Antibody recognition of a bacterial anti-sigma factor antagonist

The target is an anti-sigma factor antagonist from bacteria: MEIISSQFKHCDVVKVVGRLDSSTAPALIDQLNKITDENRYKIVMDFSELTFISSAGLRVLISTLKNCKRYNRGELVLASLAPNILSVFDLAGFTVIFKIYPDVLTAVGAF

The starting antibody Fv, numbered sequentially along each chain, is: VH: EVQLVESGGGLVQPGGSLRLSCAASGFTISEYIMHWVRQAPGKGLEWVGWIFPGADLTDYADSVKGRFTISADTSKNTAYLQMNSLRAEDTAVYYCARLKGGLDYWGQGTLVTVSS VL: DIQMTQSPSSLSASVGDRVTITCRASQDIPDVLAWYQQKPGKAPKLLIYSAGKLQSGVPSRFSGSGSGTDFTLTISSLQPEDFATYYCQQNHSARLTFGQGTKVEIK

Folding the sequences together gives this model.
């Protein structure tokens, strides 16, 4: 798994390449915490090269979303989900929790 | 067997308050997103809001935001809808439902009538 | 918010007819769409989820298709118990909304 983080004027974009599972989730937690520890709470997850997500990965996203939404200070949004990845969110019922955009540009523009 | 039972509906005056309960059995509500959906007499379905008790996250339709609060007591496996500042347009049958793929289980509904 | 528009709002049909109901989303919702049946005085019943997946216990005469913005519920051979109101519902991207409903009546 590779994580690529970019800071924009109004948000951060975090790209995840490969698998997000119980063995790789801690690295994503660390990266997201670096952002939120600097009081930045507007995050776009770029999932264009995400190939797999487990329940451990979903829990990281939910925990970070909760942190970002506290005091109405931000949000974690998702972008560029492949059909197999979207299906994981759909079956868990989590598409109702996250704002989901077709691409990163649209997600960034919504901040 | 999955079952949802709403209770607490009744007649209330405009500006009043009412608390609905949704008792769940056959599953653990902290594992699912629970929804409140209402239906005014002769009208269609309207989403009210949801709670994910496992993460203590909620969201609300704009028509009820600021007036309604969704909560859960996971020890009682029960979700709640606190309705304040009720208006005539809030008159409806209120359903709770579990989200798994779609809203796969619904309660029988409880009628709320807001009338002077 | 994503708005869902159903067509038609009502239709009359006979037992044995093929019935088609459409649902249009105001923006892309890939396949995150469900269909419900509701009879008078009863709670809605889930028929189809994820646009085309049949819920357990639902007869195979019900099918769903579509993706993106245009979706269809089809009843291949209408039965007496299928006279009801049908709703589409999306739960993509942070909110849940219903279509206005389609009433299927006996001709």
């Amino acid at each position: 798994m590779e994580i690529i983080s970019s800071q924009f004027k109004h948000c951060d974009v975090v790209k995840v390449v490969g698998r997000l599972d119980s063995s790789t989730a801690p690295a994503l937690i660390d990266q997201l915490n670096k952002i939120t520890d600097e009081n930045r709470y507007k995050i776009v997850m770029d999932f264009s090269e995400l190939t797999f997500i487990s329940s451990a990965g979903l829990r990281v996203l939910i925990s970070t979303l909760k942190n970002c939404k506290r005091y109405n200070r931000g949000e974690l949004v998702l972008a560029s989900l492949a059909p197999n990845i979207l299906s994981v969110f759909d079956l868990a019922g989590f598409t109702v929790i996250f704002k989901i955009y077709p691409d990163v540009l649209t997600a960034v523009g919504a901040f | 067997e999955v079952q949802l039972v709403e209770s607490g509906g009744g007649l209330v005056q405009p500006g009043g308050s009412l608390r609905l309960s949704c008792a769940a059995s056959g599953f653990t509500i902290s594992e699912y997103i629970m929804h409140w959906v209402r239906q005014a007499p002769g009208k269609g379905l309207e989403w009210v809001g949801w709670i994910f008790p496992g993460a203590d996250l909620t969201d609300y339709a704009d028509s009820v935001k600021g007036r309604f609060t969704i909560s859960a007591d996971t020890s009682k496996n029960t979700a709640y809808l606190q309705m304040n500042s009720l208006r005539a347009e809030d008159t409806a049958v209120y359903y709770c439902a579990r989200l798994k793929g779609g809203l796969d289980y619904w309660g029988q509904g409880t009628l709320v009538t807001v009338s002077s | 918010d994503i708005q869902m528009t159903q067509s038609p709002s009502s239709l009359s049909a006979s037992v044995g007819d093929r019935v088609t109901i459409t649902c249009r989303a105001s923006q892309d919702i890939p396949d995150v769409l469900a269909w419900y049946q509701q009879k008078p005085g009863k709670a809605p019943k889930l028929l189809i989820y994820s646009a085309g997946k049949l819920q357990s216990g639902v007869p195979s005469r019900f099918s769903g298709s579509g993706s993106g913005t245009d979706f269809t519920l089809t009843i291949s051979s209408l039965q007496p118990e299928d006279f009801a109101t049908y709703y589409c519902q999306q739960n993509h991207s942070a909110r849940l909304t219903f279509g206005q409903g389609t009433k299927v009546e006996i001709k």

All structures and binding effects here are computed estimates, still to be confirmed by experiment.

The first candidate combines VH F52Y, VH P53L and VL S93F, and in complex with the target it is predicted to be affinity-reducing. VL S93 hydrogen-bonds to the backbone of target T95 and I100, whereas phenylalanine gives up these bonds and rests against target K99 and Y101. VH Y52 loses the original ring's contact with target I62, and neither residue at VH 53 makes steady contact. The individual effects cannot be separated.

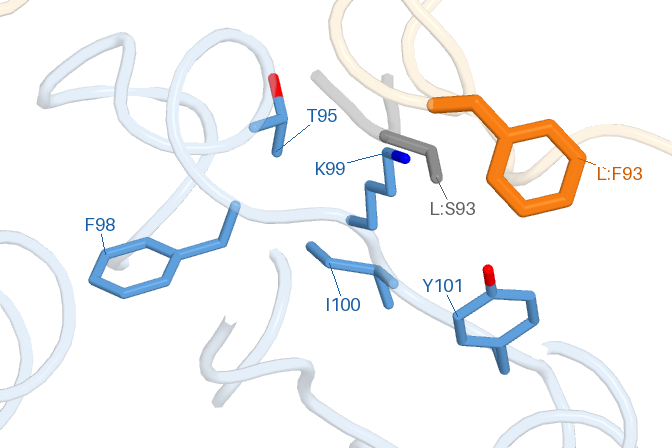
VL S93F near target T95, K99, I100 and Y101, with the old side chain gray, the new one orange and target residues blue. Here and below, any dashes link polar atoms that lie close in one sampled model; only those that persist from model to model count as bonds in the text.

With VL R95G, predicted affinity increases relative to the parent sequence. The arginine in CDR-L3 only grazes target V96, while glycine forms a backbone-to-backbone hydrogen bond with it. Glycine's flexibility may let the loop settle against the target. This candidate becomes the parent sequence.

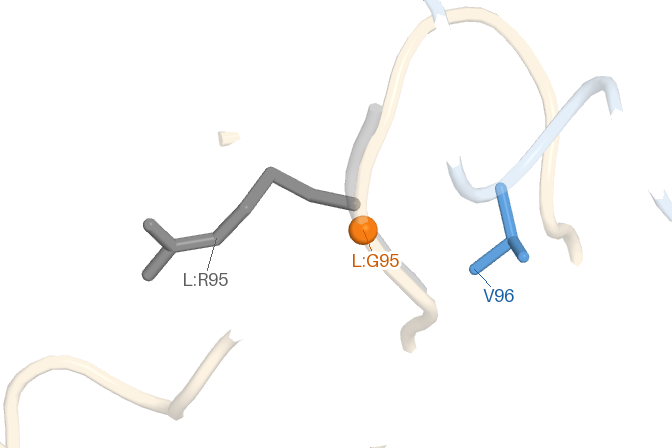
VL R95G beside target V96.

In terms of predicted binding, VL K53L with VL S93T is a large step backward. Threonine keeps the backbone bond to target T95 but loses target I100, and nearby VL N91 loses its hold on target V96. Its branched side chain may crowd the loop, although VL 53 also changes, giving up marginal contact with target S87 and L91.

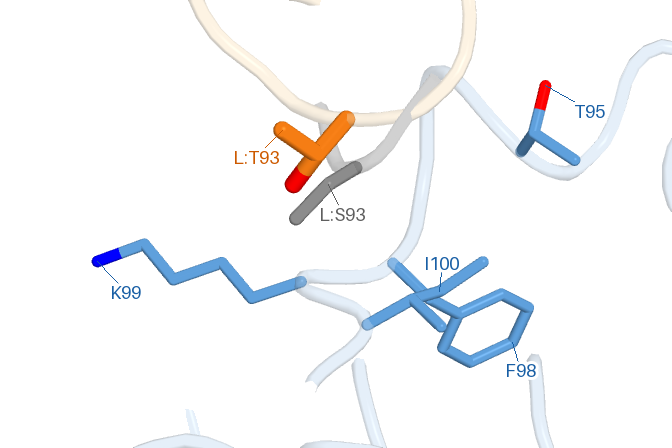
VL S93T near target T95, F98, K99 and I100.

For the complex, VH L99F with VL N91L is predicted to be strongly affinity-reducing. VL N91 hydrogen-bonds to target T95 and V96, which leucine, lacking the side-chain amide, scarcely reaches. In CDR-H3, the phenylalanine at VH 99 lies against target A92 and G93 instead of G93 and V96. Both substitutions thus loosen the fit around target V96.

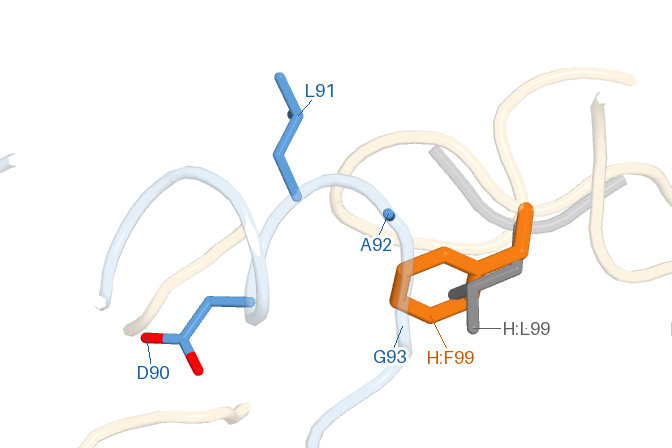
VH L99F near target D90, L91, A92 and G93, with the old binder laid onto the new pose.

Variant VL A94D has lower predicted affinity than the parent sequence. The alanine pairs its backbone with target T95 and F98 and packs against target K99. Aspartate loses that pairing and only brushes the lysine, despite their opposite charges. The site appears to depend more on a close backbone fit than on charge.

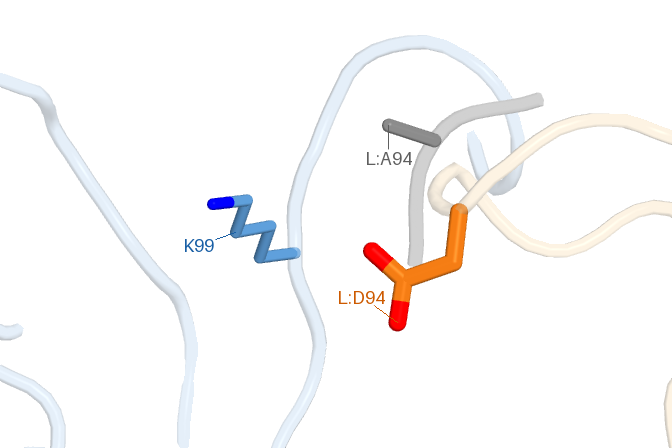
VL A94D beside target K99, with the old binder laid onto the new pose.

In binding terms, the combination of VL A51F, VL S93F and VL A94Y is a large predicted setback. Both CDR-L3 positions lose their hydrogen bonds to the target backbone, as does VL G95. VL F93 lies against target K99 and Y101, while VL Y94 and VL F51 find no steady partner. Adjacent aromatic rings may be too bulky for this close approach.

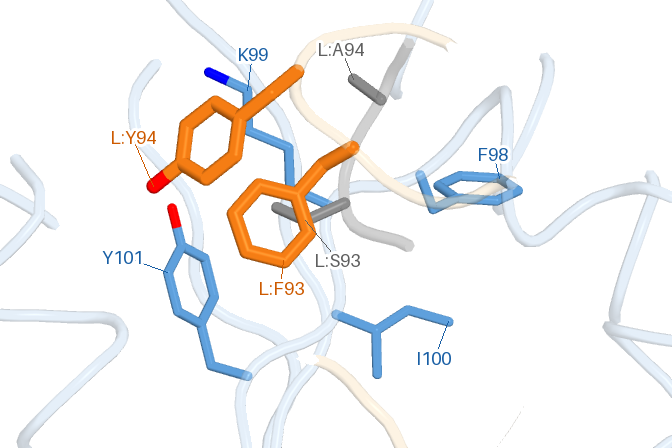
VL A94Y and VL S93F near target F98, K99, I100 and Y101, with the old binder laid onto the new pose.

The candidate carrying VH I33S and VL N91G is expected to reduce affinity. VH I33, in CDR-H1, packs against target G93, F94, V96 and I97, a hydrophobic patch that serine hardly touches. Glycine at VL 91 retains only a backbone bond to target T95. Both smaller residues probably leave space unfilled.

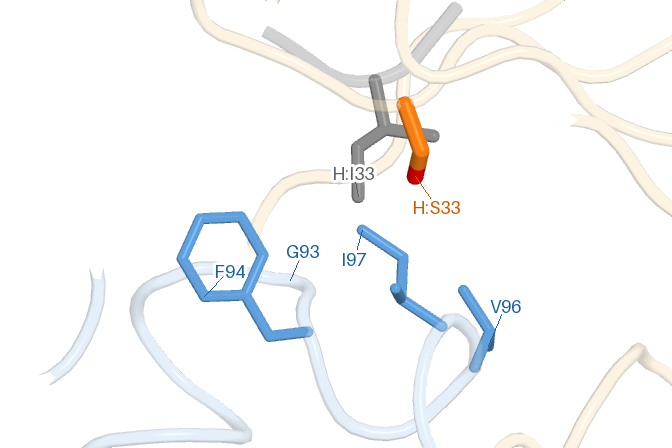
VH I33S near target G93, F94, V96 and I97.

With VH A55P, VH L99R and VL S50R, predicted affinity falls far below that of the parent sequence. No reliable pose emerges, so explanations are tentative. Proline could disturb the backbone bond from VH 55 to target K66, arginine at VH 99 brings charge to a nonpolar contact, and VL 50 loses the serine that bonds to target D90.

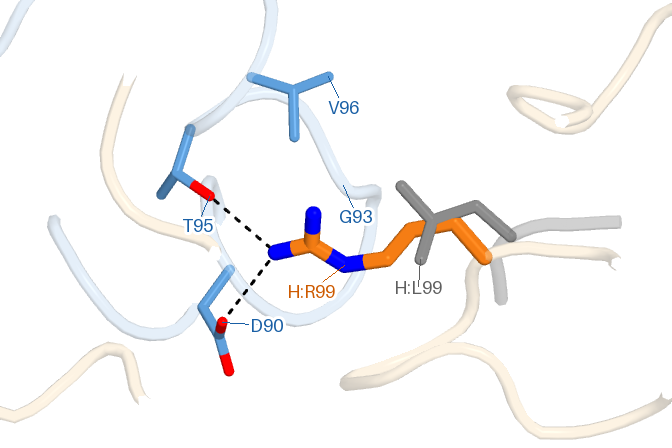
VH L99R near target D90, G93, T95 and V96.

In terms of computed binding, VH W50R is a major step backward. The tryptophan in CDR-H2 covers target V96 and I97, and with arginine the complex cannot be modelled confidently. A flexible, charged side chain is presumably a poor replacement for a broad ring against these aliphatic residues.

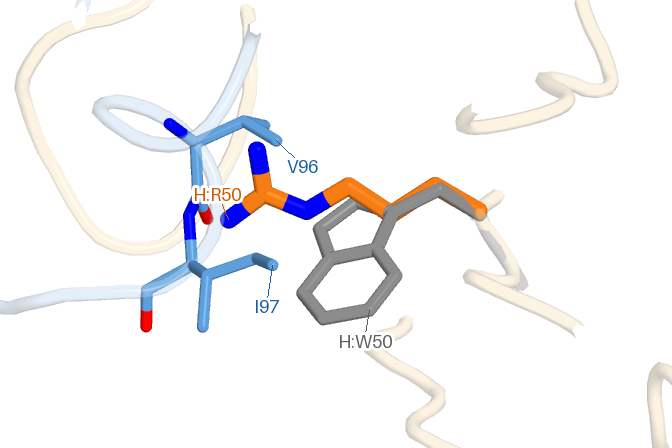
VH W50R near target V96 and I97, with the variant laid onto the earlier design's pose.

For the complex, VH I33T with VH K100F is predicted to be strongly affinity-enhancing. Threonine, branched like isoleucine, keeps the packing on target F94, V96 and I97 and adds a hydrogen bond to the backbone of target G93. Phenylalanine replaces a lysine without steady contacts and packs against target L91, whose backbone now pairs with VH G101. These gains apparently outweigh the loss of backbone bonds from VL N91 and VL G95 to target V96. Both substitutions enter the parent sequence, with neither tested alone.

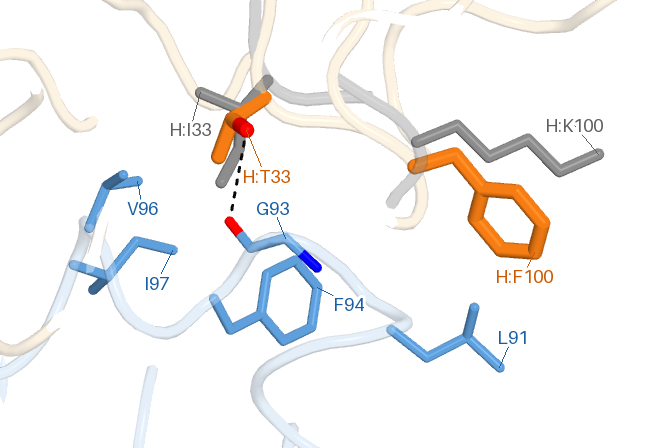
VH I33T and VH K100F near target L91, G93, F94, V96 and I97.

Variant VH W50V shows a steep decrease in predicted affinity. Valine touches target V96 but cannot reach I97, and VH T33 and VH L99 also lose V96. Together with the arginine result, this suggests that the position needs size as well as hydrophobicity.

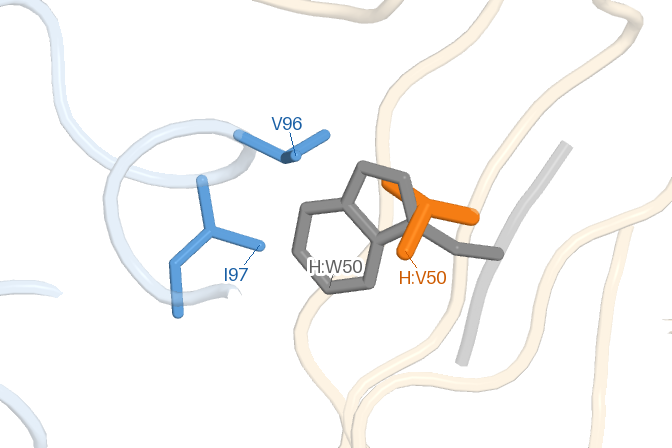
VH W50V beside target V96 and I97.

In terms of predicted binding, the set VL P30R, VL D31T and VL H92F improves on the parent sequence. In CDR-L1, arginine preserves the packing on target L86 and adds a hydrogen bond to the backbone of target L81, while threonine removes a negative charge close to target D90. VL F92 keeps the histidine's contact with target I100 but not L86. The new bond and reduced repulsion are plausible contributors, and all three substitutions are carried forward.

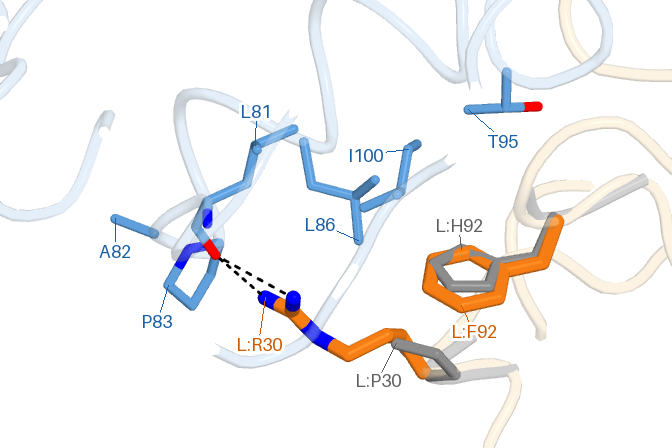
VL H92F and VL P30R near target L81, P83, L86 and I100.

The VL R30F candidate is modelled as affinity-reducing. Phenylalanine still packs on target L86 but cannot donate the hydrogen bond to target L81, and some CDR-L3 packing also disappears. Arginine therefore seems to offer more than bulk.

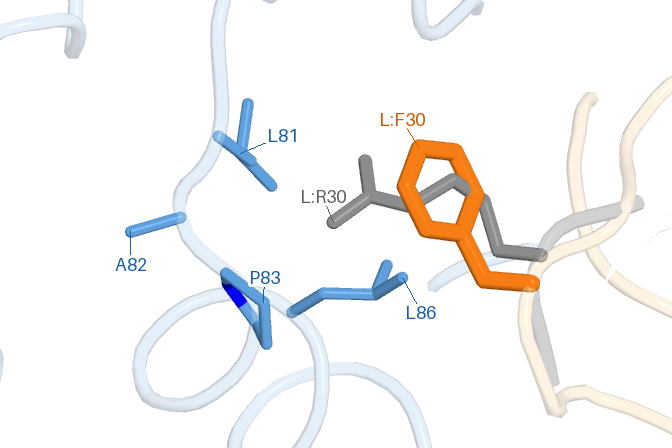
VL R30F near target L81, A82, P83 and L86.

With VL L96Y, expected affinity decreases relative to the parent sequence. Both side chains pack against target V96, so the direct contact does not explain the result. VH T33 loses its bond to target G93, which may mean that the larger ring shifts the surrounding fit.

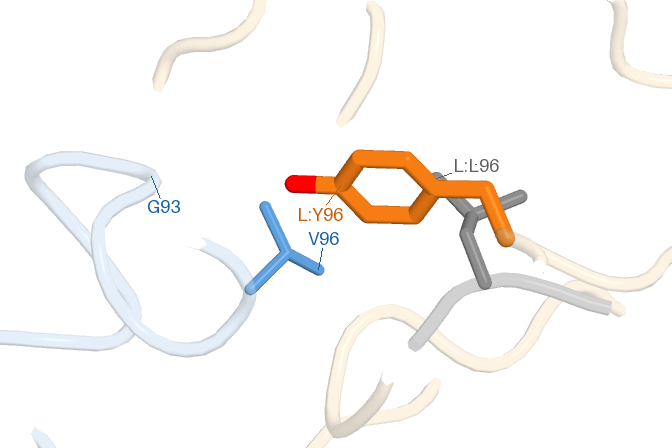
VL L96Y near target G93 and V96.

In binding terms, combining VH F52L, VH L99V and VL S93N is a predicted step backward. VH L52 still reaches target I62, F94 and I97, and VL N93 preserves the serine's hydrogen bonds. The shorter VH V99, however, loses target V96, and VH T33 loses its hydrogen bond and much of its packing. Looser VH contacts are the likelier cause.

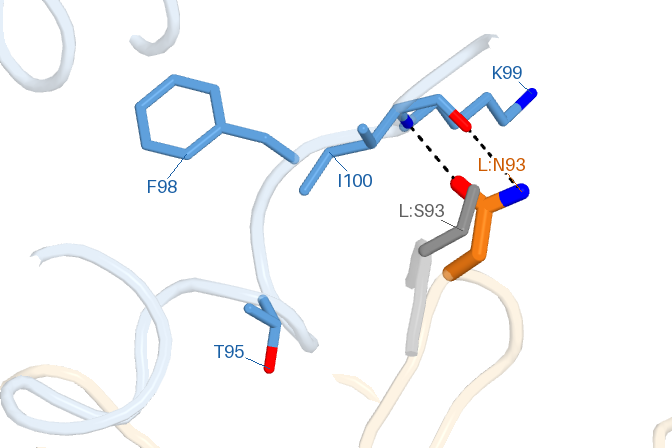
VL S93N near target T95, F98, K99 and I100.

For the complex, VL F92Y with VL S93F is predicted to be roughly affinity-neutral. Tyrosine maintains the packing on target I100, but VL F93 makes no steady contact, and hydrogen bonds to target G93, K66 and T95 are lost elsewhere. The contacts do not explain this tolerance, which cautions against treating VL S93 as indispensable. The parent sequence is retained.

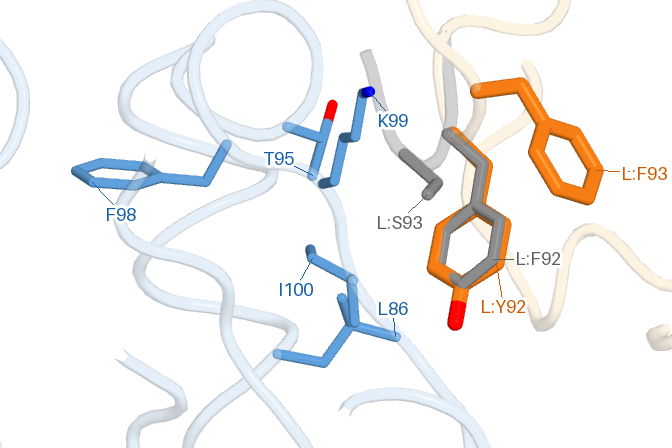
VL F92Y and VL S93F near target L86, T95, K99 and I100.

With VH L57Y, VL S50R and VL L96I, predicted affinity drops sharply. Locally the substitutions look favorable: VH Y57 packs on target L65 and I97, which leucine only skims, VL R50 replaces a hydrogen bond to target D90 with a salt bridge, and VL I96 still meets target V96. VH T33 loses target V96 and VH F52 loses target I97, so the additions may disturb central packing, though the size of the drop remains unexplained.

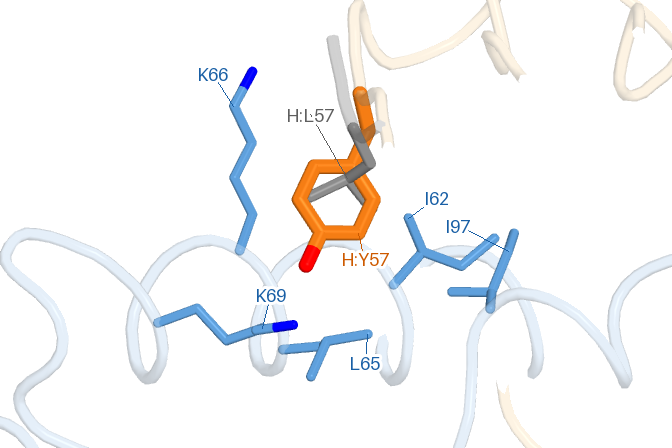
VH L57Y near target I62, L65, K66 and I97.

The best design carries VH I33T and K100F with VL P30R, D31T, H92F and R95G. It has a confidently modelled interface and is predicted to bind far better than the starting antibody.

Its sequence is: VH: EVQLVESGGGLVQPGGSLRLSCAASGFTISEYTMHWVRQAPGKGLEWVGWIFPGADLTDYADSVKGRFTISADTSKNTAYLQMNSLRAEDTAVYYCARLFGGLDYWGQGTLVTVSS VL: DIQMTQSPSSLSASVGDRVTITCRASQDIRTVLAWYQQKPGKAPKLLIYSAGKLQSGVPSRFSGSGSGTDFTLTISSLQPEDFATYYCQQNFSAGLTFGQGTKVEIK

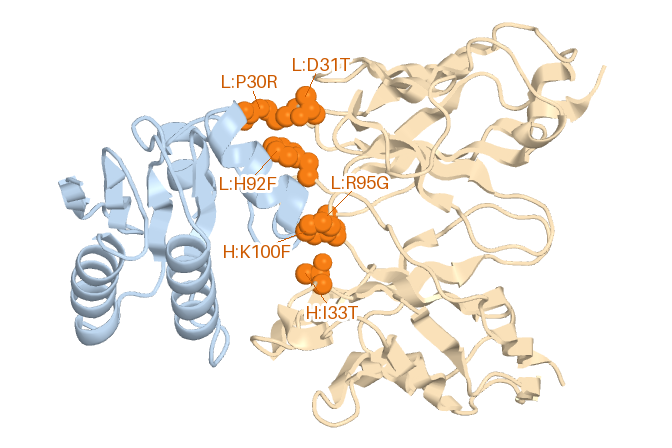
The whole final complex, with the target pale blue, the binder pale orange and side chains that differ from the start as orange spheres.

The predictions favor a binder that encloses the target loop from G93 to I100, especially V96 and I97. The clearest requirement is a large ring at VH 50, supported by phenylalanine at VH 52 and leucine at VH 99 and VL 96. Threonine at VH 33 and phenylalanine at VH 100 are favored as a pair, combining packing with hydrogen bonding around target L91 and G93.

Along the target backbone, the models prefer asparagine at VL 91, alanine at VL 94 and glycine at VL 95. Serine fits VL 93, though less strictly, beside an aromatic residue at VL 92. At the edge, they favor arginine at VL 30 for target L81 and L86, and neutral polar residues at VL 31 and VL 50 near target D90. They disfavor a smaller or charged residue at VH 50, aspartate at VL 94, tyrosine at VL 96, and peripheral contacts gained at the expense of central packing.